The target is a DUF4224 domain-containing protein from Betaproteobacteria.

Target sequence: MSQTFLTQDEVRELTGRTKFKSQDHVLSVLGIEHKVRPDGSMIVLRAHVEQLLGCGTSKRPRSHEYEIDRSLM

Starting nanobody, numbered sequentially along the chain: ELQLVESGGGLVQAGGSLTVSCAASGRTEHIVIEAWSRQAPGKERELVAGIIANVMTRYADTVKGRFTISRDNAKNTLYLQMNSLKPEDTAMYYCAALLIEDDGYVEAYYYWGQGTQVTVSG

Here is the predicted structure of the unmutated complex.
């Protein structure tokens, strides 16, 4: 089944977080575009999550020990 | 830190099957992405298959229907079952993982294994 947006269960699985503000933070650290509903929950396009798989293939791979700390950007 | 160790590569005849494994050890608490990539001589590294948490699984078009990625959560081991192998599948196969680490700051790290060679002869 293909859906445009991730379900709330999928957002919890992806971020490993249950609180909305924590989910927001992890999505930002992962570099995943998202929006916030009026109730605070995350709107995440499935296509944007798929781009995580492609970023290493379209760019030179990063070393196994370190990546730029996205939470500070 | 996370260590990734690939195994199971080797020489196989065209049309044959092979399973490669990637054992993860160390800090494995929040792995978001697990993937196999491959690099043939003279070519760029390309994604073969990837799992994003329990959200989605994706395959390169060149391997769909022939390769299956899977994970054993109890062993922290990622597998790639390769069927109907072709000479063009010959490459070094690399395991990769993206982790979220929270040591007061939430950070994302990519880790790569050293690779395992798969050679498919006609």
């Amino acid at each position: 089944m293909s859906q445009t947006f991730l379900t709330q269960d999928e957002v919890r699985e992806l971020t490993g977080r249950t609180k909305f503000k924590s989910q927001d933070h992890v999505l930002s650290v992962l570099g995943i575009e998202h929006k916030v509903r009026p109730d605070g929950s995350m709107i995440v396009l499935r296509a944007h999550v798929e781009q995580l798989l492609g970023c290493g293939t379209s760019k030179r791979p990063r070393s196994h020990e370190y990546e730029i700390d996205r939470s500070l950007m | 830190e996370l260590q990734l160790v690939e195994s199971g590569g080797g020489l196989v005849q065209a049309g044959g099957s092979l399973t490669v494994s990637c054992a993860a050890s160390g800090r494995t608490e929040h792995i978001v992405i697990e993937a196999w990539s491959r690099q043939a001589p003279g070519k760029e590294r390309e994604l073969v298959a990837g799992i994003i948490a329990n959200v989605m699984t994706r395959y390169a078009d060149t391997v769909k229907g022939r390769f299956t990625i899977s994970r054993d959560n109890a062993k922290n081991t990622l597998y790639l079952q390769m069927n109907s192998l072709k000479p063009e599948d010959t490459a070094m196969y690399y395991c990769a993982a993206l982790l979220i680490e929270d040591d007061g700051y939430v950070e994302a790290y990519y880790y790569w294994g050293q690779g395992t060679q798969v050679t498919v002869s006609g």

All structures and binding effects here are computed, not measured.

## Step 1: CDR1 and CDR3

The starting nanobody, the first parent, receives H30Y, L98F and I100Y. H30 rests on target T15 and I100 on target L30, which L98 grazes. Predicted binding is greatly reduced, and the swaps are dropped. No reliable pose emerges; two new rings may crowd target L30.

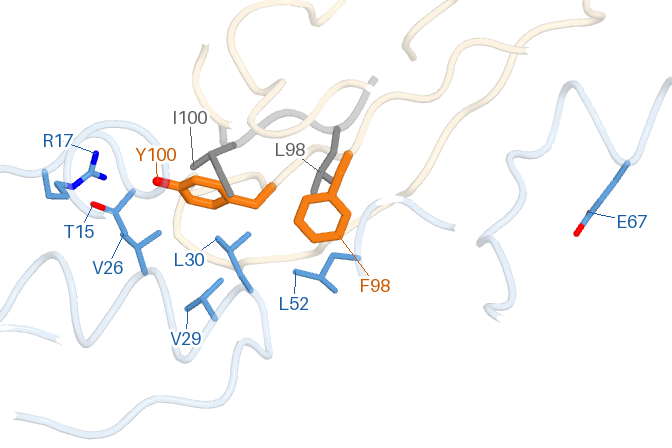
I100Y and L98F near target V26 and L30, with old side chains gray, new ones orange and target residues blue. Here and below, any dashes link polar atoms that lie close in one sampled model; the text follows the consensus of the predictions, so the two can differ.

## Step 2: Across the loops

The swaps are I33A, R58K, I100V and A108R. I33 touches target L52, R58 salt-bridges target E50, I100 meets target L30, and A108 skims target V29 and L30. The parent stays, as predicted binding is reduced. The variant cannot be placed reliably, leaving the cause open.

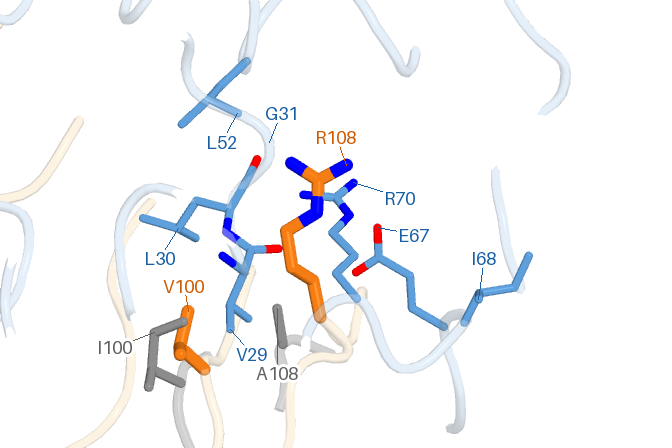
A108R and I100V overlaid on the parent's pose, by target V29 and L30.

## Step 3: Position 55

V55I enlarges a CDR2 residue lying against target L6 and E10. Predicted binding is improved, and this becomes the parent. I55 keeps both contacts and reaches target L14, so the extra carbon probably fills hydrophobic space. The pose also shifts, bringing binder Y109, Y110 and W112 against target S63, P61 and G56, respectively.

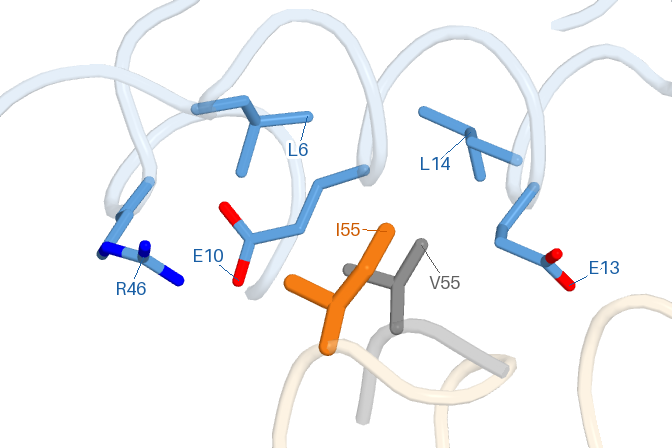
V55I among target L6, E10 and L14.

## Step 4: Within CDR3

Next come I100V, Y109H and Y110E. I100 contacts target L30 and Y109 target S63. Y110 lies on target C55, G56 and P61 and hydrogen-bonds to the target backbone at L52 and G56. Predicted binding is sharply reduced.

In a shifted pose, V100 touches target V26 and L30, but H109 and E110 make little contact, and binder D102 loses its salt bridge to target R17. Trading a packed ring for a charge at 110 is a plausible cause, though not isolated.

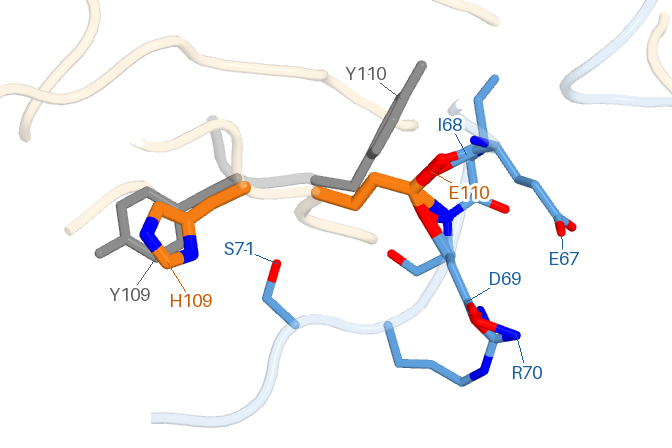
Y110E and Y109H near target E67 to S71, with the parent overlaid on the new pose.

## Step 5: Bulk in each loop

I33F, A53Y and A108V all add size. I33 sits on target L52, A53 brushes target E13 and L14, and A108 grazes target V29, L30 and P61. The set leaves predicted binding much reduced. With no dependable pose, crowding is only a guess.

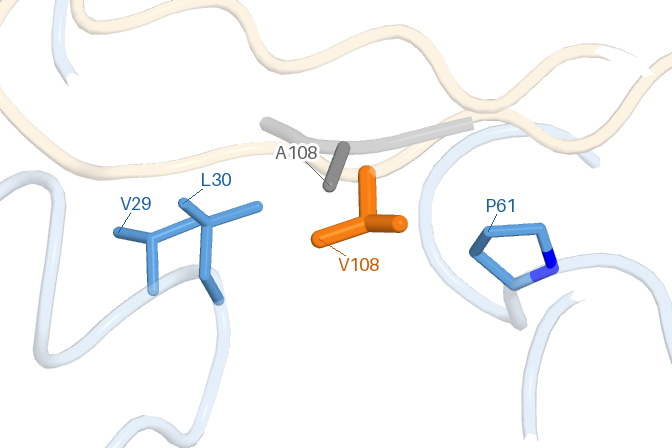
A108V on the parent's pose, beside target V29, L30 and P61.

## Step 6: CDR2 and CDR3

This step combines N54G, I100T, A108R and Y110L. N54 hydrogen-bonds to target E13, I100 and, faintly, A108 touch target L30, and Y110 lies on target C55, G56 and P61. Predicted binding is greatly reduced. The pose is uncertain, but neither glycine nor leucine can form side-chain hydrogen bonds, which may contribute.

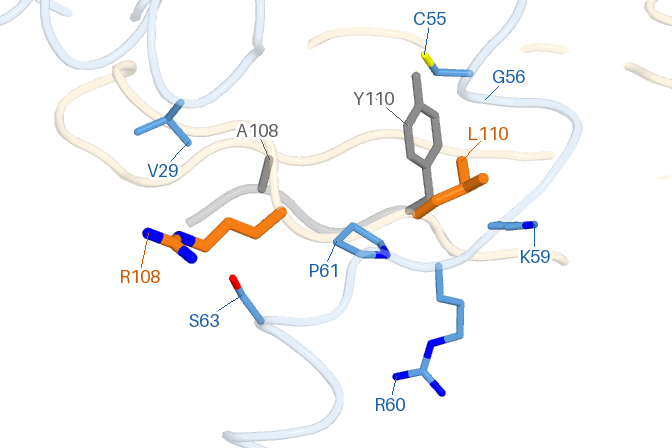
Y110L and A108R on the parent's pose, near target V29, C55 and P61.

## Step 7: Position 52 and CDR3

The swaps are I52P, E107I, Y109R and Y111F. I52 nestles against target V49 and L53, E107 and Y109 touch target S63, and Y111 has no steady partner. Together they give strongly reduced predicted binding and no trustworthy complex. Proline may distort CDR2 at a hydrophobic contact.

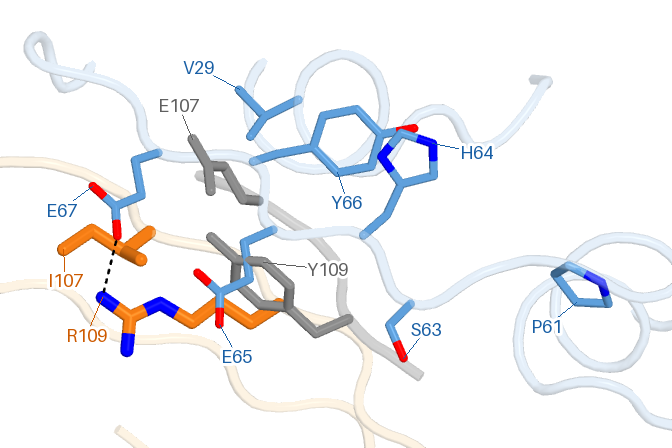
Y109R and E107I near target S63, H64 and E65.

## Step 8: Along CDR3

L98I, D103S and Y111F go in together. Only L98 has a steady partner, target L30. Predicted binding is reduced by a wide margin.

I98 scarcely reaches target L30, F111 meets target H64, and the pose moves. CDR1 gains contacts, but binder Y109 leaves target S63, and binder Y110 and W112 stop packing against target G56. Branching nearer the backbone at 98 may fit less well.

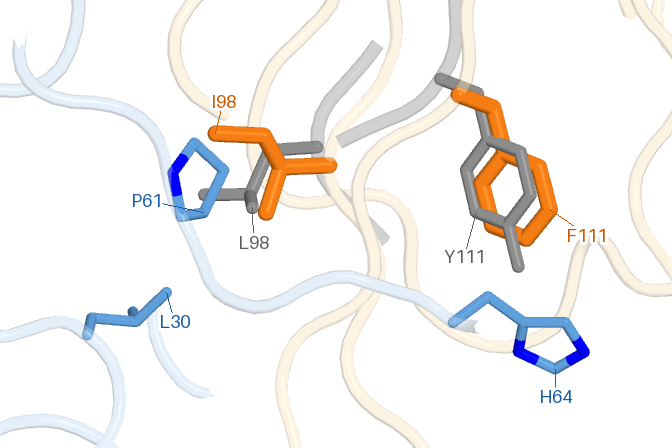
Y111F and L98I with target L30, P61 and H64.

## Step 9: Charges and a ring

The parent receives N54R, I100F, E107S and Y109D. N54 bonds to target E13, I100 touches target L30, and E107 and Y109 meet target S63. The result is heavily reduced predicted binding, with no settled pose. As in step 1, a ring at 100 may be too large, but neither step tests it alone.

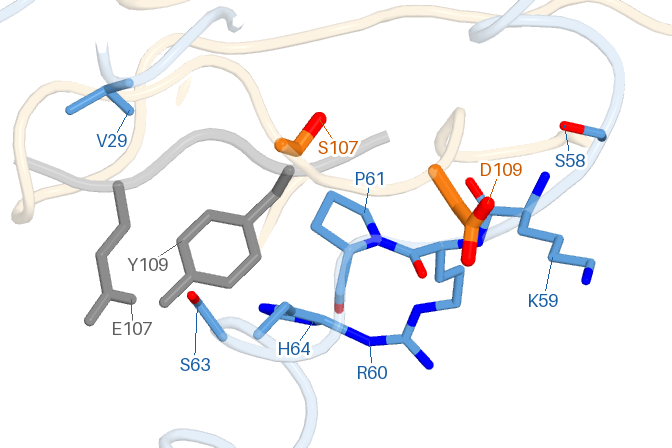
E107S and Y109D on the parent's pose, near target P61, S63 and H64.

## Step 10: Position 58

R58N replaces an arginine that lies along target E50 and L53 and salt-bridges that glutamate. Predicted binding is reduced, so R58 stays. N58 keeps only target L53, and binder W112 loses target G56. The short, neutral amide cannot replace the charge pair, which likely explains the loss.

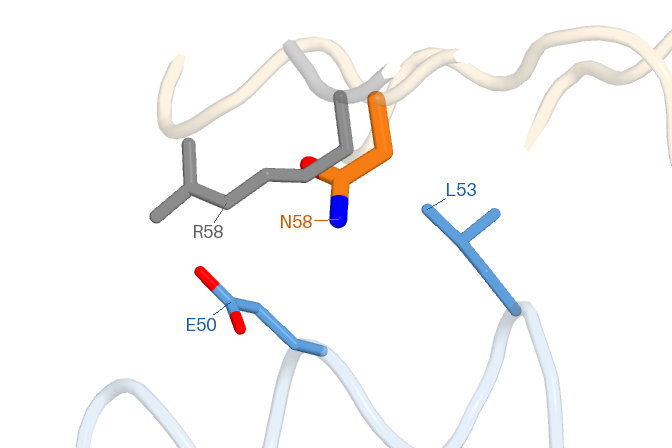
R58N beside target E50 and L53.

## Step 11: Position 52

I52W alone changes the residue against target V49 and L53. Predicted binding is greatly reduced, and no reliable pose forms. Tryptophan is also hydrophobic, so the trouble is probably its size and shape against this helix.

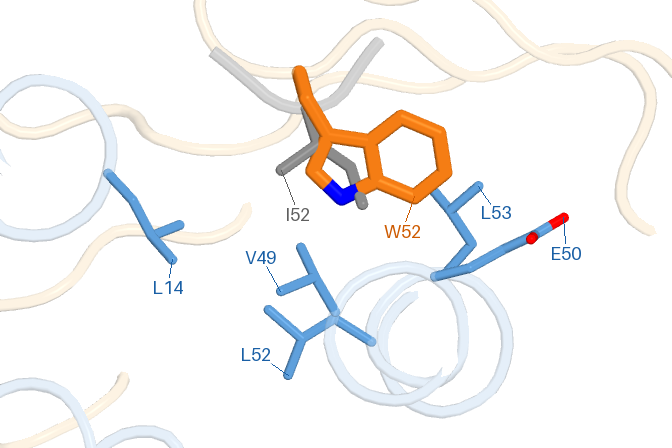
I52W on the parent's pose, among target V49, L52 and L53.

## Step 12: Contacts in each loop

Here the swaps are H30V, I52N, M56R and D102Q. H30 bonds to the backbone of target L14, I52 touches target V49 and L53, M56 spans target R46, V49 and E50, and D102 pairs with target R17. Predicted binding is severely reduced. The pose is unresolved; polar groups at 52 and 56 may suit target V49 poorly.

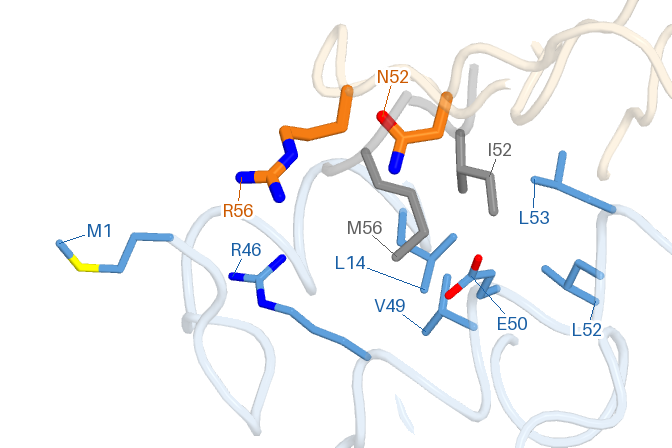
I52N and M56R on the parent's pose, by target R46, V49 and L53.

## Step 13: Small residues and an arginine

This step makes T28G, I33A, A53S and A108R. T28 has no steady contact, I33 touches target L52, A53 skims target E13 and L14, and A108 skims target V29, L30 and P61. With predicted binding improved, all four enter the parent.

A33 keeps target L52, and S53 rests on target E13. R108 lies against target V29 and E65 and bonds to the target backbone at L30 and E65. Binder H30 gains bonds to the target backbone at E13 and G16, while some contacts go, including binder N54's bond to target E13. I33A and A108R were also in step 2, so their effect may depend on the accompanying swaps and the parent.

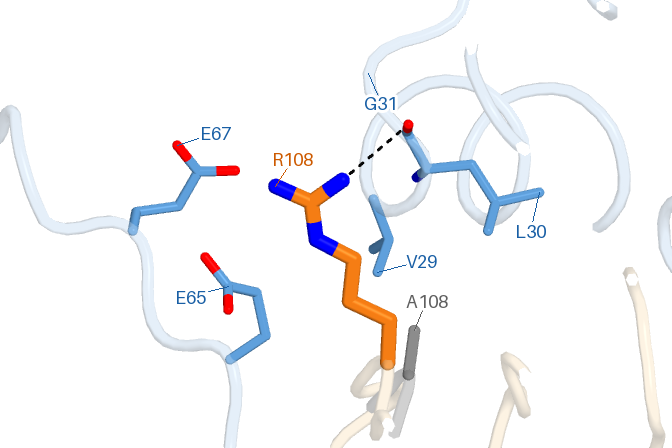
A108R with target V29, L30 and E65.

## Step 14: Position 55 and CDR3

I55Q joins A97V, Y109F and Y110H. I55 contacts target L6, E10 and L14, A97 grazes target C55, Y109 bonds to target H64, and Y110 lies on target C55 and E65. Predicted binding is greatly reduced. No pose is dependable, though glutamine plausibly mismatches the target leucines.

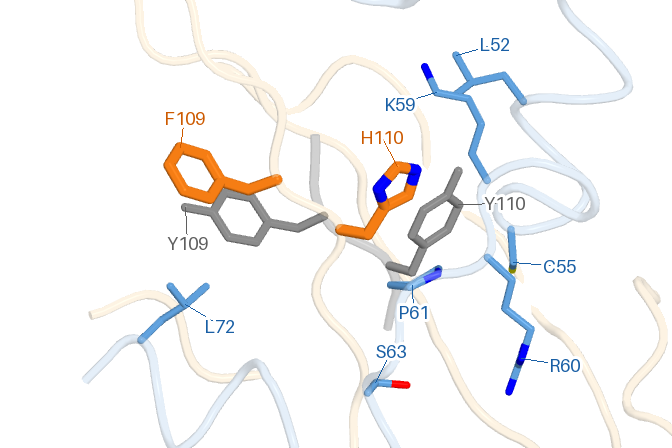
Y110H and Y109F near target C55, P61 and S63.

## Step 15: Aromatic swaps

G50W, A96Y and D102W replace residues that lightly touch target L53, C55/G56 and R17, respectively. Much reduced predicted binding follows, without a credible pose. Light contact may not mean there is room for a ring.

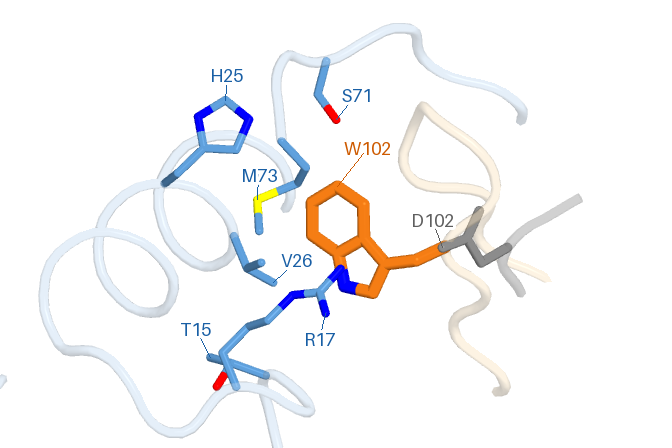
D102W near target R17, H25 and V26.

## Step 16: Positions 100, 109 and 110

The swaps are I100T, Y109H and Y110L. I100 covers target V26 and L30, Y109 bonds to target H64, and Y110 touches target C55 and E65. Predicted binding is sharply reduced, and the placement is unclear. I100T and Y110L recur from step 6, suggesting that hydrophobicity at 100, tyrosine at 110 or both matter.

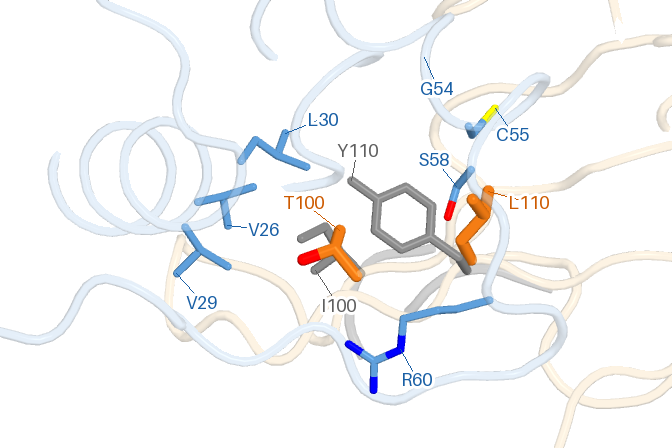
Y110L and I100T on the parent's pose, near target V26, L30 and C55.

## Step 17: One swap per loop

I31F, N54S and Y109H come together. I31 has no steady partner, N54 only brushes target E10 and E13, and Y109 bonds to target H64. Predicted binding is improved, making this the parent.

S54 hydrogen-bonds to target E13 through both backbone and side chain, F31 makes no steady contact, and H109 hardly reaches target H64. The serine bonds are the likeliest reason, although no variant isolates them.

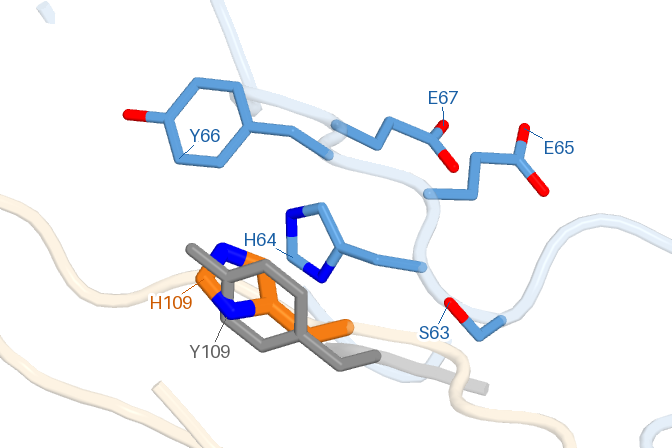
Y109H beside target S63, H64 and E65.

## Step 18: Positions 55, 56 and 108

The parent receives I55Y, M56I and R108I. I55 touches target L6, E10 and L14, M56 target R46, V49 and E50, and R108 target V29. Predicted binding is greatly reduced, and the swaps are dropped. No firm pose shows why; tyrosine may overfill its site, or isoleucine may lack methionine's reach.

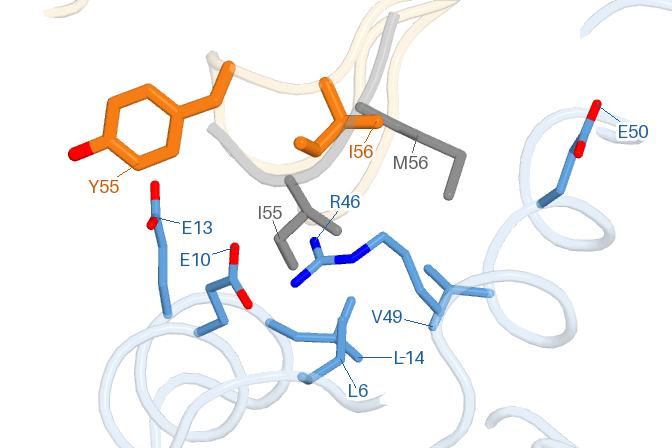
M56I and I55Y on the parent's pose, among target L6, L14, R46 and V49.

## What the predictions favor

The best design comes from step 17 and carries T28G, I31F, I33A, A53S, N54S, V55I, A108R and Y109H. Its predicted binding is greatly improved over the start, with moderate confidence in the modelled interface.

Final sequence: ELQLVESGGGLVQAGGSLTVSCAASGRGEHFVAEAWSRQAPGKERELVAGIISSIMTRYADTVKGRFTISRDNAKNTLYLQMNSLKPEDTAMYYCAALLIEDDGYVERHYYWGQGTQVTVSG

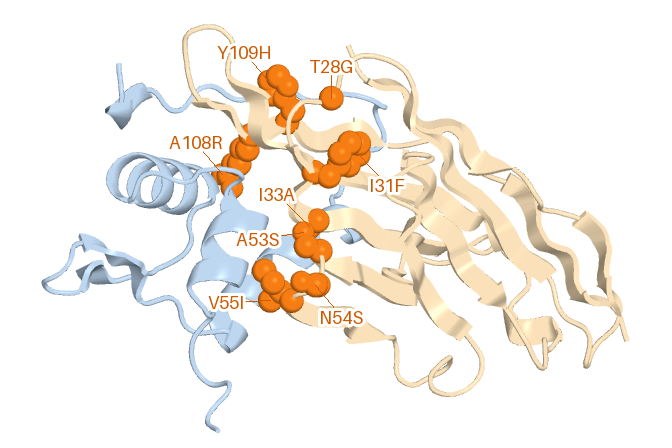
The final complex, with the target pale blue, the binder pale orange and side chains changed from the start as orange spheres.

The predictions favor medium-sized, nonaromatic hydrophobic side chains against the target's helices. Binder I55 meets target L6 and L14, binder I52 and M56 flank target V49, and binder L98 and I100 cover target L30. Single swaps support isoleucine over valine at 55 and over tryptophan at 52.

Around these, the models favor matched polar partners: binder R58 with target E50, also tested singly, and binder D102 with target R17. Less directly supported are binder H30 bonding to the target backbone, a small hydrogen-bond donor at 54 for target E13, arginine at 108 along target V29, and tyrosine at 110 on target C55.

The predictions argue against tryptophan at binder position 52 and a short, neutral residue at 58. Grouped swaps, which cannot assign individual blame, also caution against rings or polar residues at 55 and 100, proline or asparagine at 52, and replacing binder Y110.